Scientist: What is the target here, and where does the binder sit on it? The target is a rhodanese-like domain-containing protein from the bacterium Sporocytophaga, and the sequence may cover only one domain of it.
Target sequence: MKLYLLFAFCLLTTTLFAQQPSPSGNANQDYKKLVQQLKKGEVYLIDVRTPEEYNEGNLEYSQNIDYKGGNFNDNLNKLDKKKPVYVYCRSGNRSGKSLDSLKALGFSKYYNIGGFENLKAEGMPVKKQ
The starting binder is a nanobody, a single antibody domain of 116 residues, numbered straight along the chain.
Starting binder sequence: EVKLVESGGGLVQPGGSLRLSCAASGSIFRLLNMGWYRQTPGKQRDLVADITNDGRTKYGDSVKGRFTISRDNTKNTVYLQMNSLKPEDTAVYYCYGFRFVGNEYWGQGTQVTVSS

This is the structural model for those sequences.
């Protein structure tokens, strides 16, 4: 039975196999599974802010793909389109607009998760400099 | 933090309609991807419908054309309009929300019973 629990928990956001109630949120536990999947390369965390913003501080395990850059679609196209993509920016505006590009490029699972300062305040691991 | 509360379940005759509502507390509703799952005793939960925070929808095959999911960000509420109900739609319906893997919320469920 341990195998089903781990399998269901790892696939809950993309699968229909969850039978157990979701636990009440704990900020540390909320981000632990995301970090584990990022380390394994199973999902993407994309920071669509400028390189200047990114270099001043960013979420750990994120990749910078500048939404305002002239090669935004080309850089997105290098990603595996079957993997979930979580996108953030400063306030959520650029990351919201980025979803149109992800749709046009044929990504199957993509989500705007909001702004950097809110995610940082909620306990997402941060990398400075 | 985020709490999800379902309403609108009940007993209805075959061919009838119900509208489920799920009210969400908390400030992050506009970032949540929302959905409905249903479960019959002894079975796993099945996707009924979901809607992303940017409005993209997906439906389970058995409900396409009969059910419509929608959301109202001003009321922090997601709706499931269920038309042409069949006895096999009888289940507990759960509201579900997530922002990313591991950041997930579930309601307590509301019973829908389709019987003559």
């Amino acid at each position: 039975m341990k195998l089903y629990l781990l399998f269901a928990f790892c696939l809950l956001t993309t699968t229909l196999f969850a039978q157990q109630p979701s636990p009440s949120g704990n900020a540390n536990q909320d981000y632990k599974k995301l970090v584990q999947q990022l380390k394994k390369g199973e999902v993407y965390l994309i920071d669509v802010r400028t390189p200047e913003e990114y270099n001043e501080g960013n979420l750990e395990y994120s990749q910078n793909i500048d939404y305002k850059g002239g090669n935004f679609n080309d850089n997105l196209n290098k990603l595996d389109k079957k993997k979930p993509v979580y996108v953030y920016c400063r306030s959520g505006n650029r990351s919201g607009k980025s979803l149109d590009s992800l749709k046009a490029l044929g990504f199957s699972k993509y989500y705007n998760i909001g702004g950097f300062e809110n995610l940082k305040a909620e306990g997402m691991p941060v990398k400075k400099q | 933090e985020v709490k999800l509360v379902e309403s609108g379940g009940g007993l209805v005759q075959p061919g009838g309609s119900l509208r489920l509502s799920c009210a969400a507390s908390g400030s992050i509703f506009r970032l949540l991807n929302m959905g409905w799952y249903r479960q019959t005793p002894g079975k796993q939960r099945d996707l009924v419908a979901d809607i992303t925070n940017d409005g993209r929808t997906k439906y389970g095959d058995s409900v396409k054309g009969r059910f419509t999911i929608s959301r109202d960000n001003t009321k922090n509420t997601v709706y499931l309009q269920m038309n042409s109900l069949k006895p096999e739609d009888t289940a507990v319906y759960y509201c579900y929300g997530f922002r990313f893997v591991g950041n997930e919320y579930w309601g307590q469920g509301t019973q829908v019973t389709v019987s003559s």

Colleague: The modelled site is a patch where strand residues Tyr86, Tyr110, Tyr111 and Asn112 of the target meet nearby loops and helices. CDR3 of the binder does much of the work. Its Phe100 sits among target residues Tyr31, Leu34, Tyr86 and Ile113, its Arg99 forms a salt bridge with target Glu122, and its Phe98 rests on target Tyr111. CDR2 adds side-chain hydrogen bonds from Asn53 and Arg56 to the target's backbone. All of this, structures and binding outcomes alike, is computed; nothing here has been measured in an experiment.

Scientist: Starting in CDR2, if the binder carried R56D, would its predicted binding to the target get stronger?

Colleague: No, it is predicted to weaken, and by a lot, so the starting design remains the running best. Arg56 lies along target Tyr110 and its side chain hydrogen-bonds to that residue's backbone. With Asp56, the model no longer settles on a placement it trusts. Asp is shorter and carries the opposite charge, so it probably cannot replace what Arg does here.

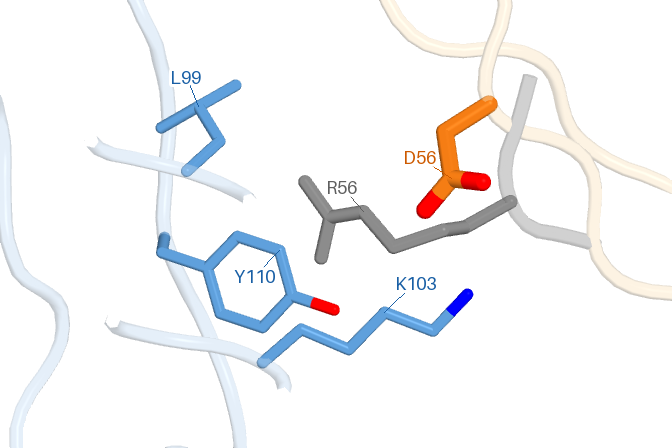
Close-up of R56D, with the old side chain in gray, the new one in orange and target residues Leu99, Lys103 and Tyr110 in blue. Here and below, any dashes link polar atoms that lie close in one sampled model; the text goes by what most predictions agree on, which may be fewer bonds.

Scientist: For the mutant with T52P in CDR2 and V101F in CDR3, which way does predicted binding move?

Colleague: Sharply downward, so the running best is unchanged. Thr52 only grazes target Tyr111. Val101 does more: it nestles against target Lys33, Leu34 and Gln37, and its backbone hydrogen-bonds to Tyr86. The mutant has no reliable modelled placement. Phe is much larger than Val and may not fit that space, but the mutations come as a pair, so Pro52 could equally be at fault.

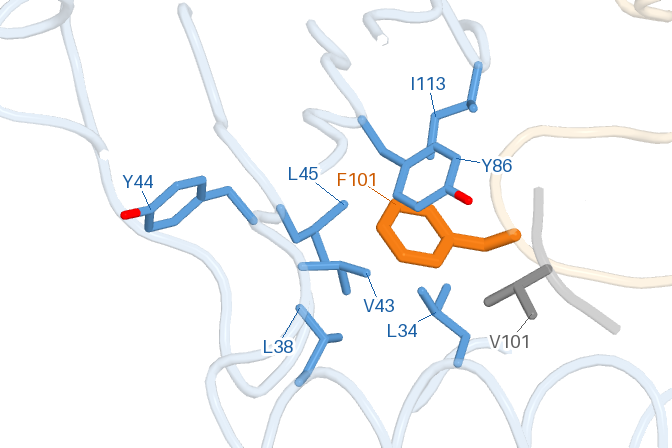
Close-up of V101F, laid onto the earlier design's pose, with target residues Leu34, Leu38, Val43, Tyr44, Leu45, Tyr86 and Ile113.

Scientist: Help me understand the effect of N33L in CDR1 together with E104A in CDR3 on how well the binder recognises the target.

Colleague: Predicted recognition suffers badly, and the running best stays put. Asn33 rests against target Tyr111, while Glu104 makes only slight contact with target Ser22. Once both change, the model cannot place the binder with confidence. Leu33 gives up a polar side chain and Ala104 a charged one. Either loss might matter, and this mutant cannot say which.

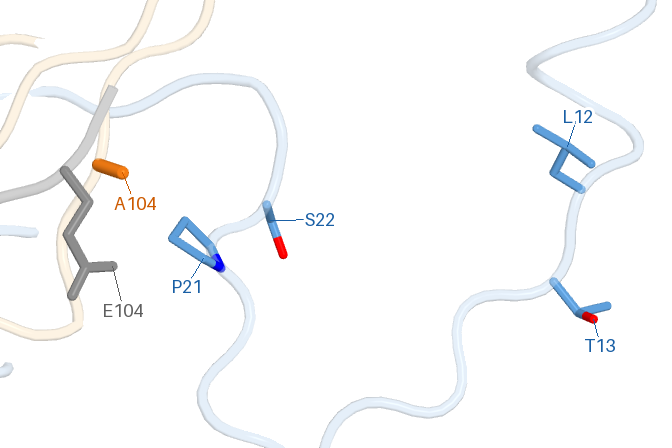
Close-up of E104A, with target residues Leu12, Thr13, Pro21 and Ser22.

Scientist: If the binder carried L31F in CDR1 and Y105W in CDR3, would it be predicted to bind more strongly?

Colleague: Yes, stronger, and this mutant becomes the running best. Leu31 touches target Asn112, Ile113 and Gly114 only lightly; Phe31 lies firmly against all three and Gly92 as well. Tyr105 has no lasting contact, whereas Trp105 lightly meets the target loop from Ser24 to Ala27. The pose also shifts, and the binder's Phe100 gains target Met124. A likely reason is that the broader aromatic ring at 31 covers more of the surface, though the two mutations are never separated.

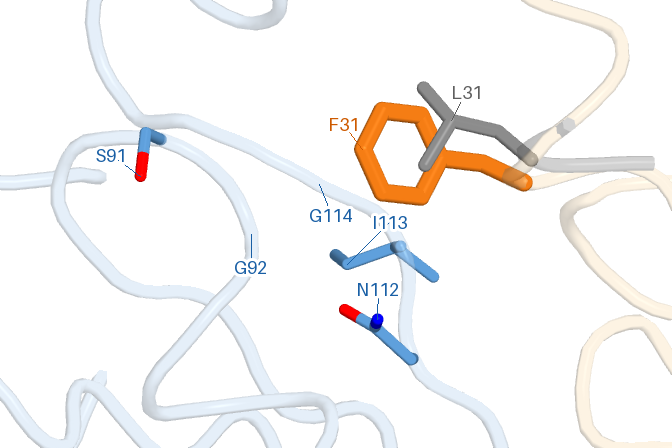
Close-up of L31F, with target residues Ser91, Gly92, Asn112, Ile113 and Gly114.

Scientist: Both carry forward, then. For R99V plus V101M, both in CDR3, what is the predicted direction of change?

Colleague: Down, by a large margin, so the Phe31 and Trp105 design is still the running best. In it, Arg99 packs against target Ile113 and pairs with the negative charge of Glu122, while the backbone of Val101 bonds to Tyr86. The mutant yields no dependable placement. Val99 has no charge to offer Glu122, which may explain part of the drop, but Met101 changes at the same time.

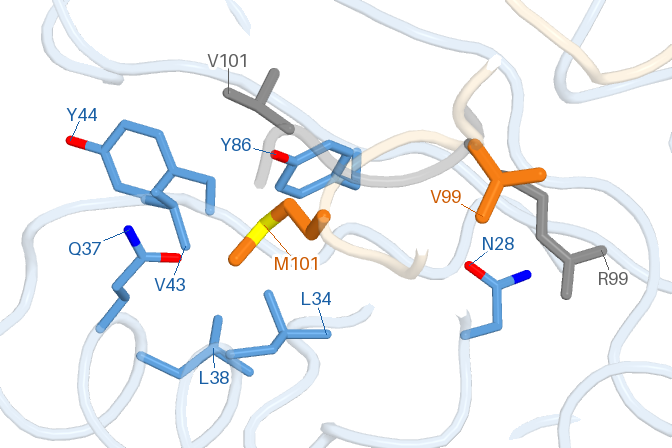
Close-up of V101M and R99V, laid onto the earlier design's pose, with target residues Asn28, Leu34, Gln37, Leu38, Val43, Tyr44 and Tyr86.

Scientist: How do R30Q in CDR1 and R56I in CDR2 together affect recognition of the target?

Colleague: Recognition is predicted to suffer, though less drastically, and the running best holds. Arg30 has slight contact with target Ser91 and Asn93, and Gln30 keeps nothing steady there. Arg56 loses its hydrogen bond to the backbone of target Tyr110, leaving Ile56 with a faint touch on that residue. The pose moves too. Ile is nonpolar and cannot make that side-chain bond, a plausible cost, but the Arg30 change may share the blame.

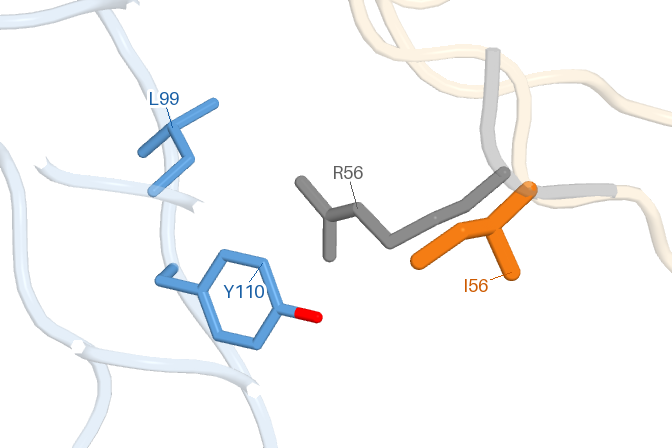
Close-up of R56I, with target residues Leu99 and Tyr110.

Scientist: R56D was tried on the starting design. If the running best carried it now, would predicted binding get stronger?

Colleague: No, it weakens, although the drop is smaller than it was on the starting design, and the running best stays. This time there is a confident pose. Asp56 forms a salt bridge with target Lys103, but the Arg56 contacts with target Tyr110 are gone, and after a shift in pose the binder's Phe100 no longer reaches Met124. The new charge pair apparently does not repay those losses.

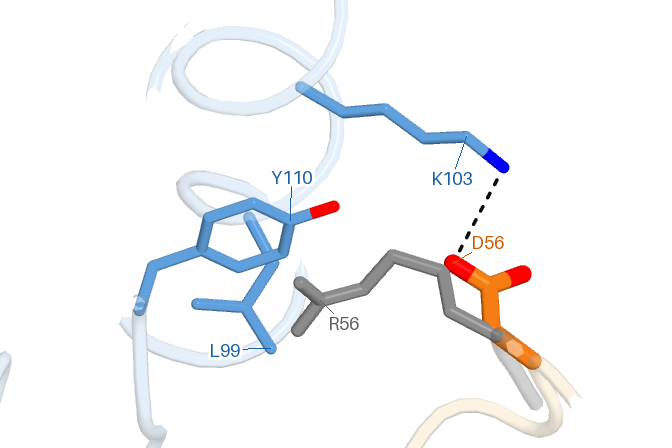
Close-up of R56D in the later design, with target residues Leu99, Lys103 and Tyr110.

Scientist: For I28K, at the start of CDR1, which way does predicted binding go?

Colleague: Neither way: it stays about the same, so the mutation is not carried forward. Ile28 barely meets target Glu122, while Lys28 packs against it and forms a salt bridge, as expected for opposite charges. The pose shifts, and the binder's Arg99, Phe100 and Trp105 all pick up contacts with target Asp30. The contacts don't explain why these additions bring no predicted gain.

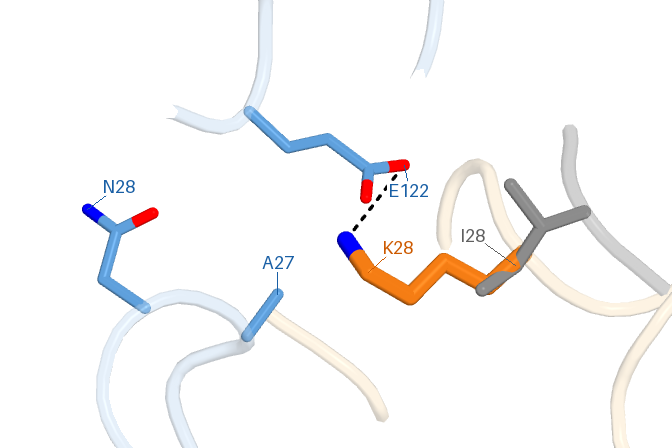
Close-up of I28K, with target residues Ala27, Asn28 and Glu122.

Scientist: What do D54N in CDR2 and F98D in CDR3 do to recognition?

Colleague: Predicted recognition falls steeply, and the running best is unchanged. Asn54 still packs on target Leu99, just as Asp54 does. Phe98 sits on target Tyr111, but Asp98 finds no lasting partner. The pose shifts, costing the Arg56 bond to the backbone of Tyr110 and the Val101 backbone bond to Tyr86, while Glu104 gains contacts with target Asn28. Swapping an aromatic ring for a small charged group beside Tyr111 is the likelier problem, though the pair is not split.

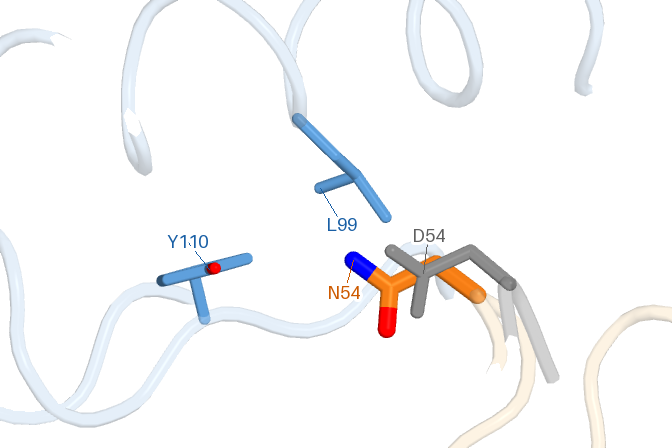
Close-up of D54N, with target residues Leu99 and Tyr110.

Scientist: If the binder carried R99Y and G102S in CDR3, would predicted binding be stronger?

Colleague: No, it is expected to be far weaker, so the running best remains. Arg99 holds its salt bridge with target Glu122, while Gly102 has no steady contact to lose. The mutant has no trustworthy placement. Tyr99 can offer an aromatic ring but not a positive charge, which may be the trouble. Ser102 is not tested alone, so its part is unknown.

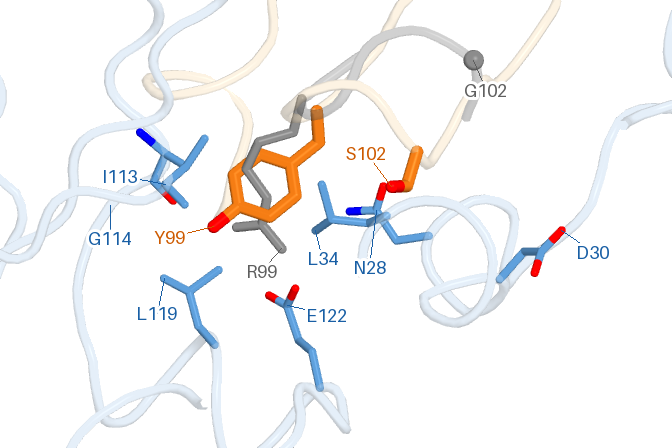
Close-up of R99Y and G102S, laid onto the earlier design's pose, with target residues Asn28, Asp30, Leu34, Ile113, Gly114, Leu119 and Glu122.

Scientist: For N33I alone in CDR1, what direction is predicted?

Colleague: Downward, and the running best stays. Ile33 still packs on target Tyr111, as Asn33 does. But the pose shifts: Phe98 leaves Tyr111 and Val101 loses its backbone bond to Tyr86, while the backbones of Gly102 and Glu104 bond to target Gln29 and Asn28. Replacing a polar side chain with a greasy one seems to disturb the arrangement around it, not the direct contact.

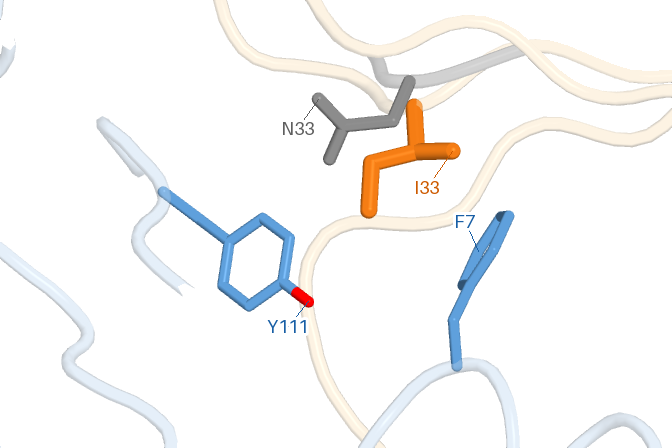
Close-up of N33I, with target residues Phe7 and Tyr111.

Scientist: And how do N53S in CDR2 and R99S in CDR3 affect recognition?

Colleague: It is predicted to suffer severely, leaving the running best in place. Asn53 uses its side chain to hydrogen-bond to the backbone of target Asn112, and Arg99 pairs with Glu122. With two serines, no convincing pose emerges. Both new side chains are shorter, and Ser99 is uncharged, so either anchor could be the one that fails.

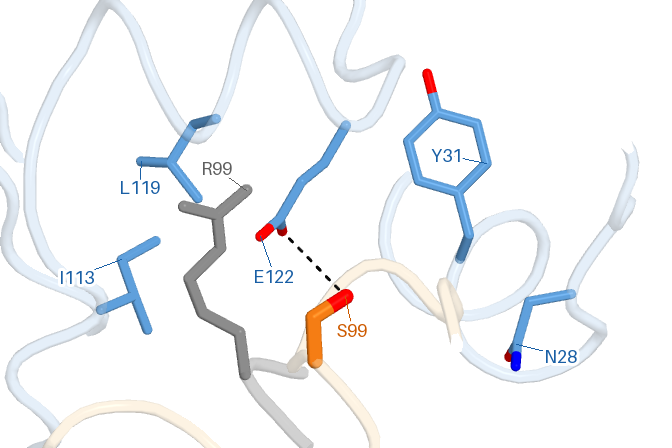
Close-up of R99S, with target residues Asn28, Tyr31, Ile113, Leu119 and Glu122.

Scientist: If the running best carried G102T in CDR3, would its predicted binding strengthen?

Colleague: Yes, it strengthens, and this mutant is the new running best. Gly102 has no side chain and no steady contact, while Thr102 packs on target Lys33. After a shift in pose, Phe100 also reaches target Leu119, and the side chain of Asn103 bonds to the backbone of Asp30. A modest side chain probably fills space that Gly leaves empty.

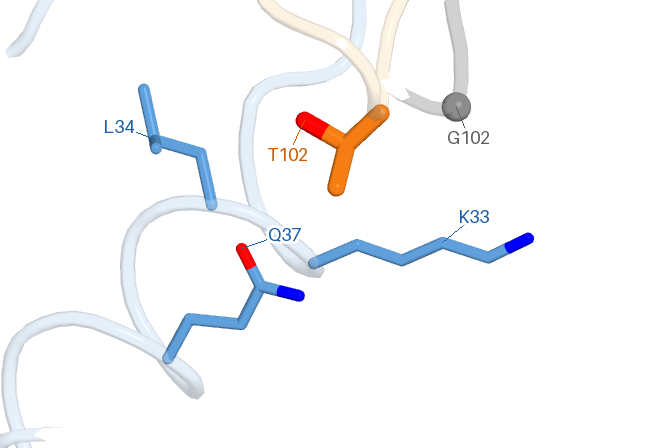
Close-up of G102T, with target residues Lys33, Leu34 and Gln37.

Scientist: For F31Y in CDR1 with R56V in CDR2, which way does predicted binding move?

Colleague: Far down, so the Thr102 design stays as the running best. Phe31 lies on target Gly92, Asn112, Ile113 and Gly114, and Arg56 holds Tyr110. The mutant gives no pose worth trusting. Val56 is short and nonpolar, so it cannot supply Arg's side-chain hydrogen bond; Tyr31 adds a polar hydroxyl whose effect cannot be separated.

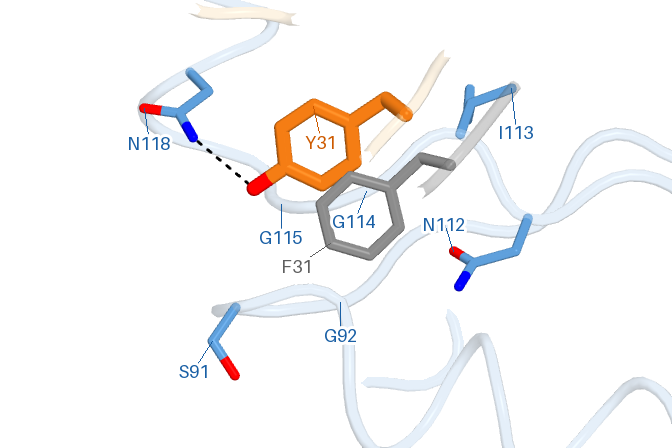
Close-up of F31Y, with target residues Ser91, Gly92, Asn112, Ile113, Gly114, Gly115 and Asn118.

Scientist: What does N53D, alone in CDR2, do to recognition?

Colleague: Predicted recognition drops heavily, and the running best is kept. Asn53 bonds to the backbone of target Asn112; Asp53 only brushes Asn112 and Leu99. The pose shifts, and Asn103 loses its bond to the backbone of Asp30, as Trp105 does its packing on Asn26. The two side chains are nearly the same size, so the added negative charge is the likely culprit.

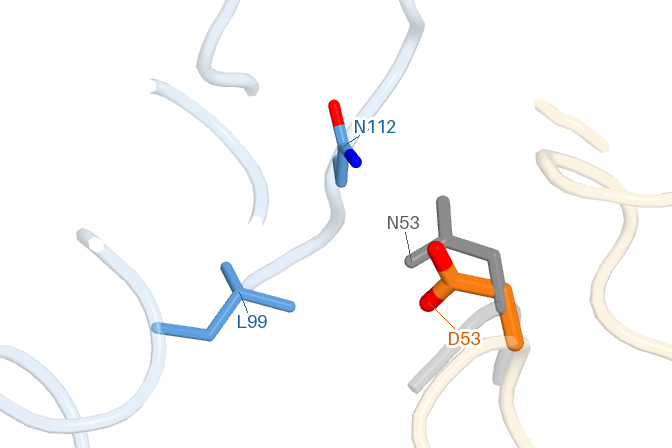
Close-up of N53D, with target residues Leu99 and Asn112.

Scientist: So which design is the overall best?

Colleague: The one carrying L31F, Y105W and G102T, predicted to bind far better than the starting design, with a confident modelled interface.
Final binder sequence: EVKLVESGGGLVQPGGSLRLSCAASGSIFRFLNMGWYRQTPGKQRDLVADITNDGRTKYGDSVKGRFTISRDNTKNTVYLQMNSLKPEDTAVYYCYGFRFVTNEWWGQGTQVTVSS

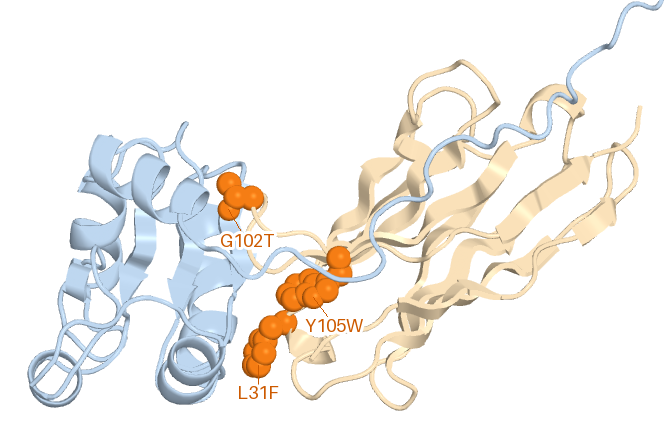
The whole final complex, with the target in pale blue, the binder in pale orange and the side chains that differ from the start as orange spheres.

Scientist: What does this target want from a binder, then?

Colleague: The predictions favor an aromatic core with polar anchors around it. Phe100 is the hub, touching target Tyr31, Leu34, Tyr86, Ile113, Leu119 and Met124, though it is never mutated. At 31, Phe looks better than Leu, with the caveat that Trp105 arrives alongside it. At 102, a small side chain such as Thr is favored over Gly, on its own evidence.

Keep Arg at 56: Asp is worse there in both designs, and the mutants with Ile or Val also fall, though each has a second mutation. Keep Asn at 53, where Asp alone is costly, and at 33, where Ile alone is harmful. Arg99, opposite target Glu122, appears to need its positive charge, and Phe98 its ring against Tyr111, but changes at both are only seen in pairs. The same doubt covers Val101, where the larger Phe and Met both appear in failing pairs.

Above all, avoid trading these anchors for a new contact elsewhere. Asp56 and Lys28 each gain a salt bridge, and neither improves predicted binding.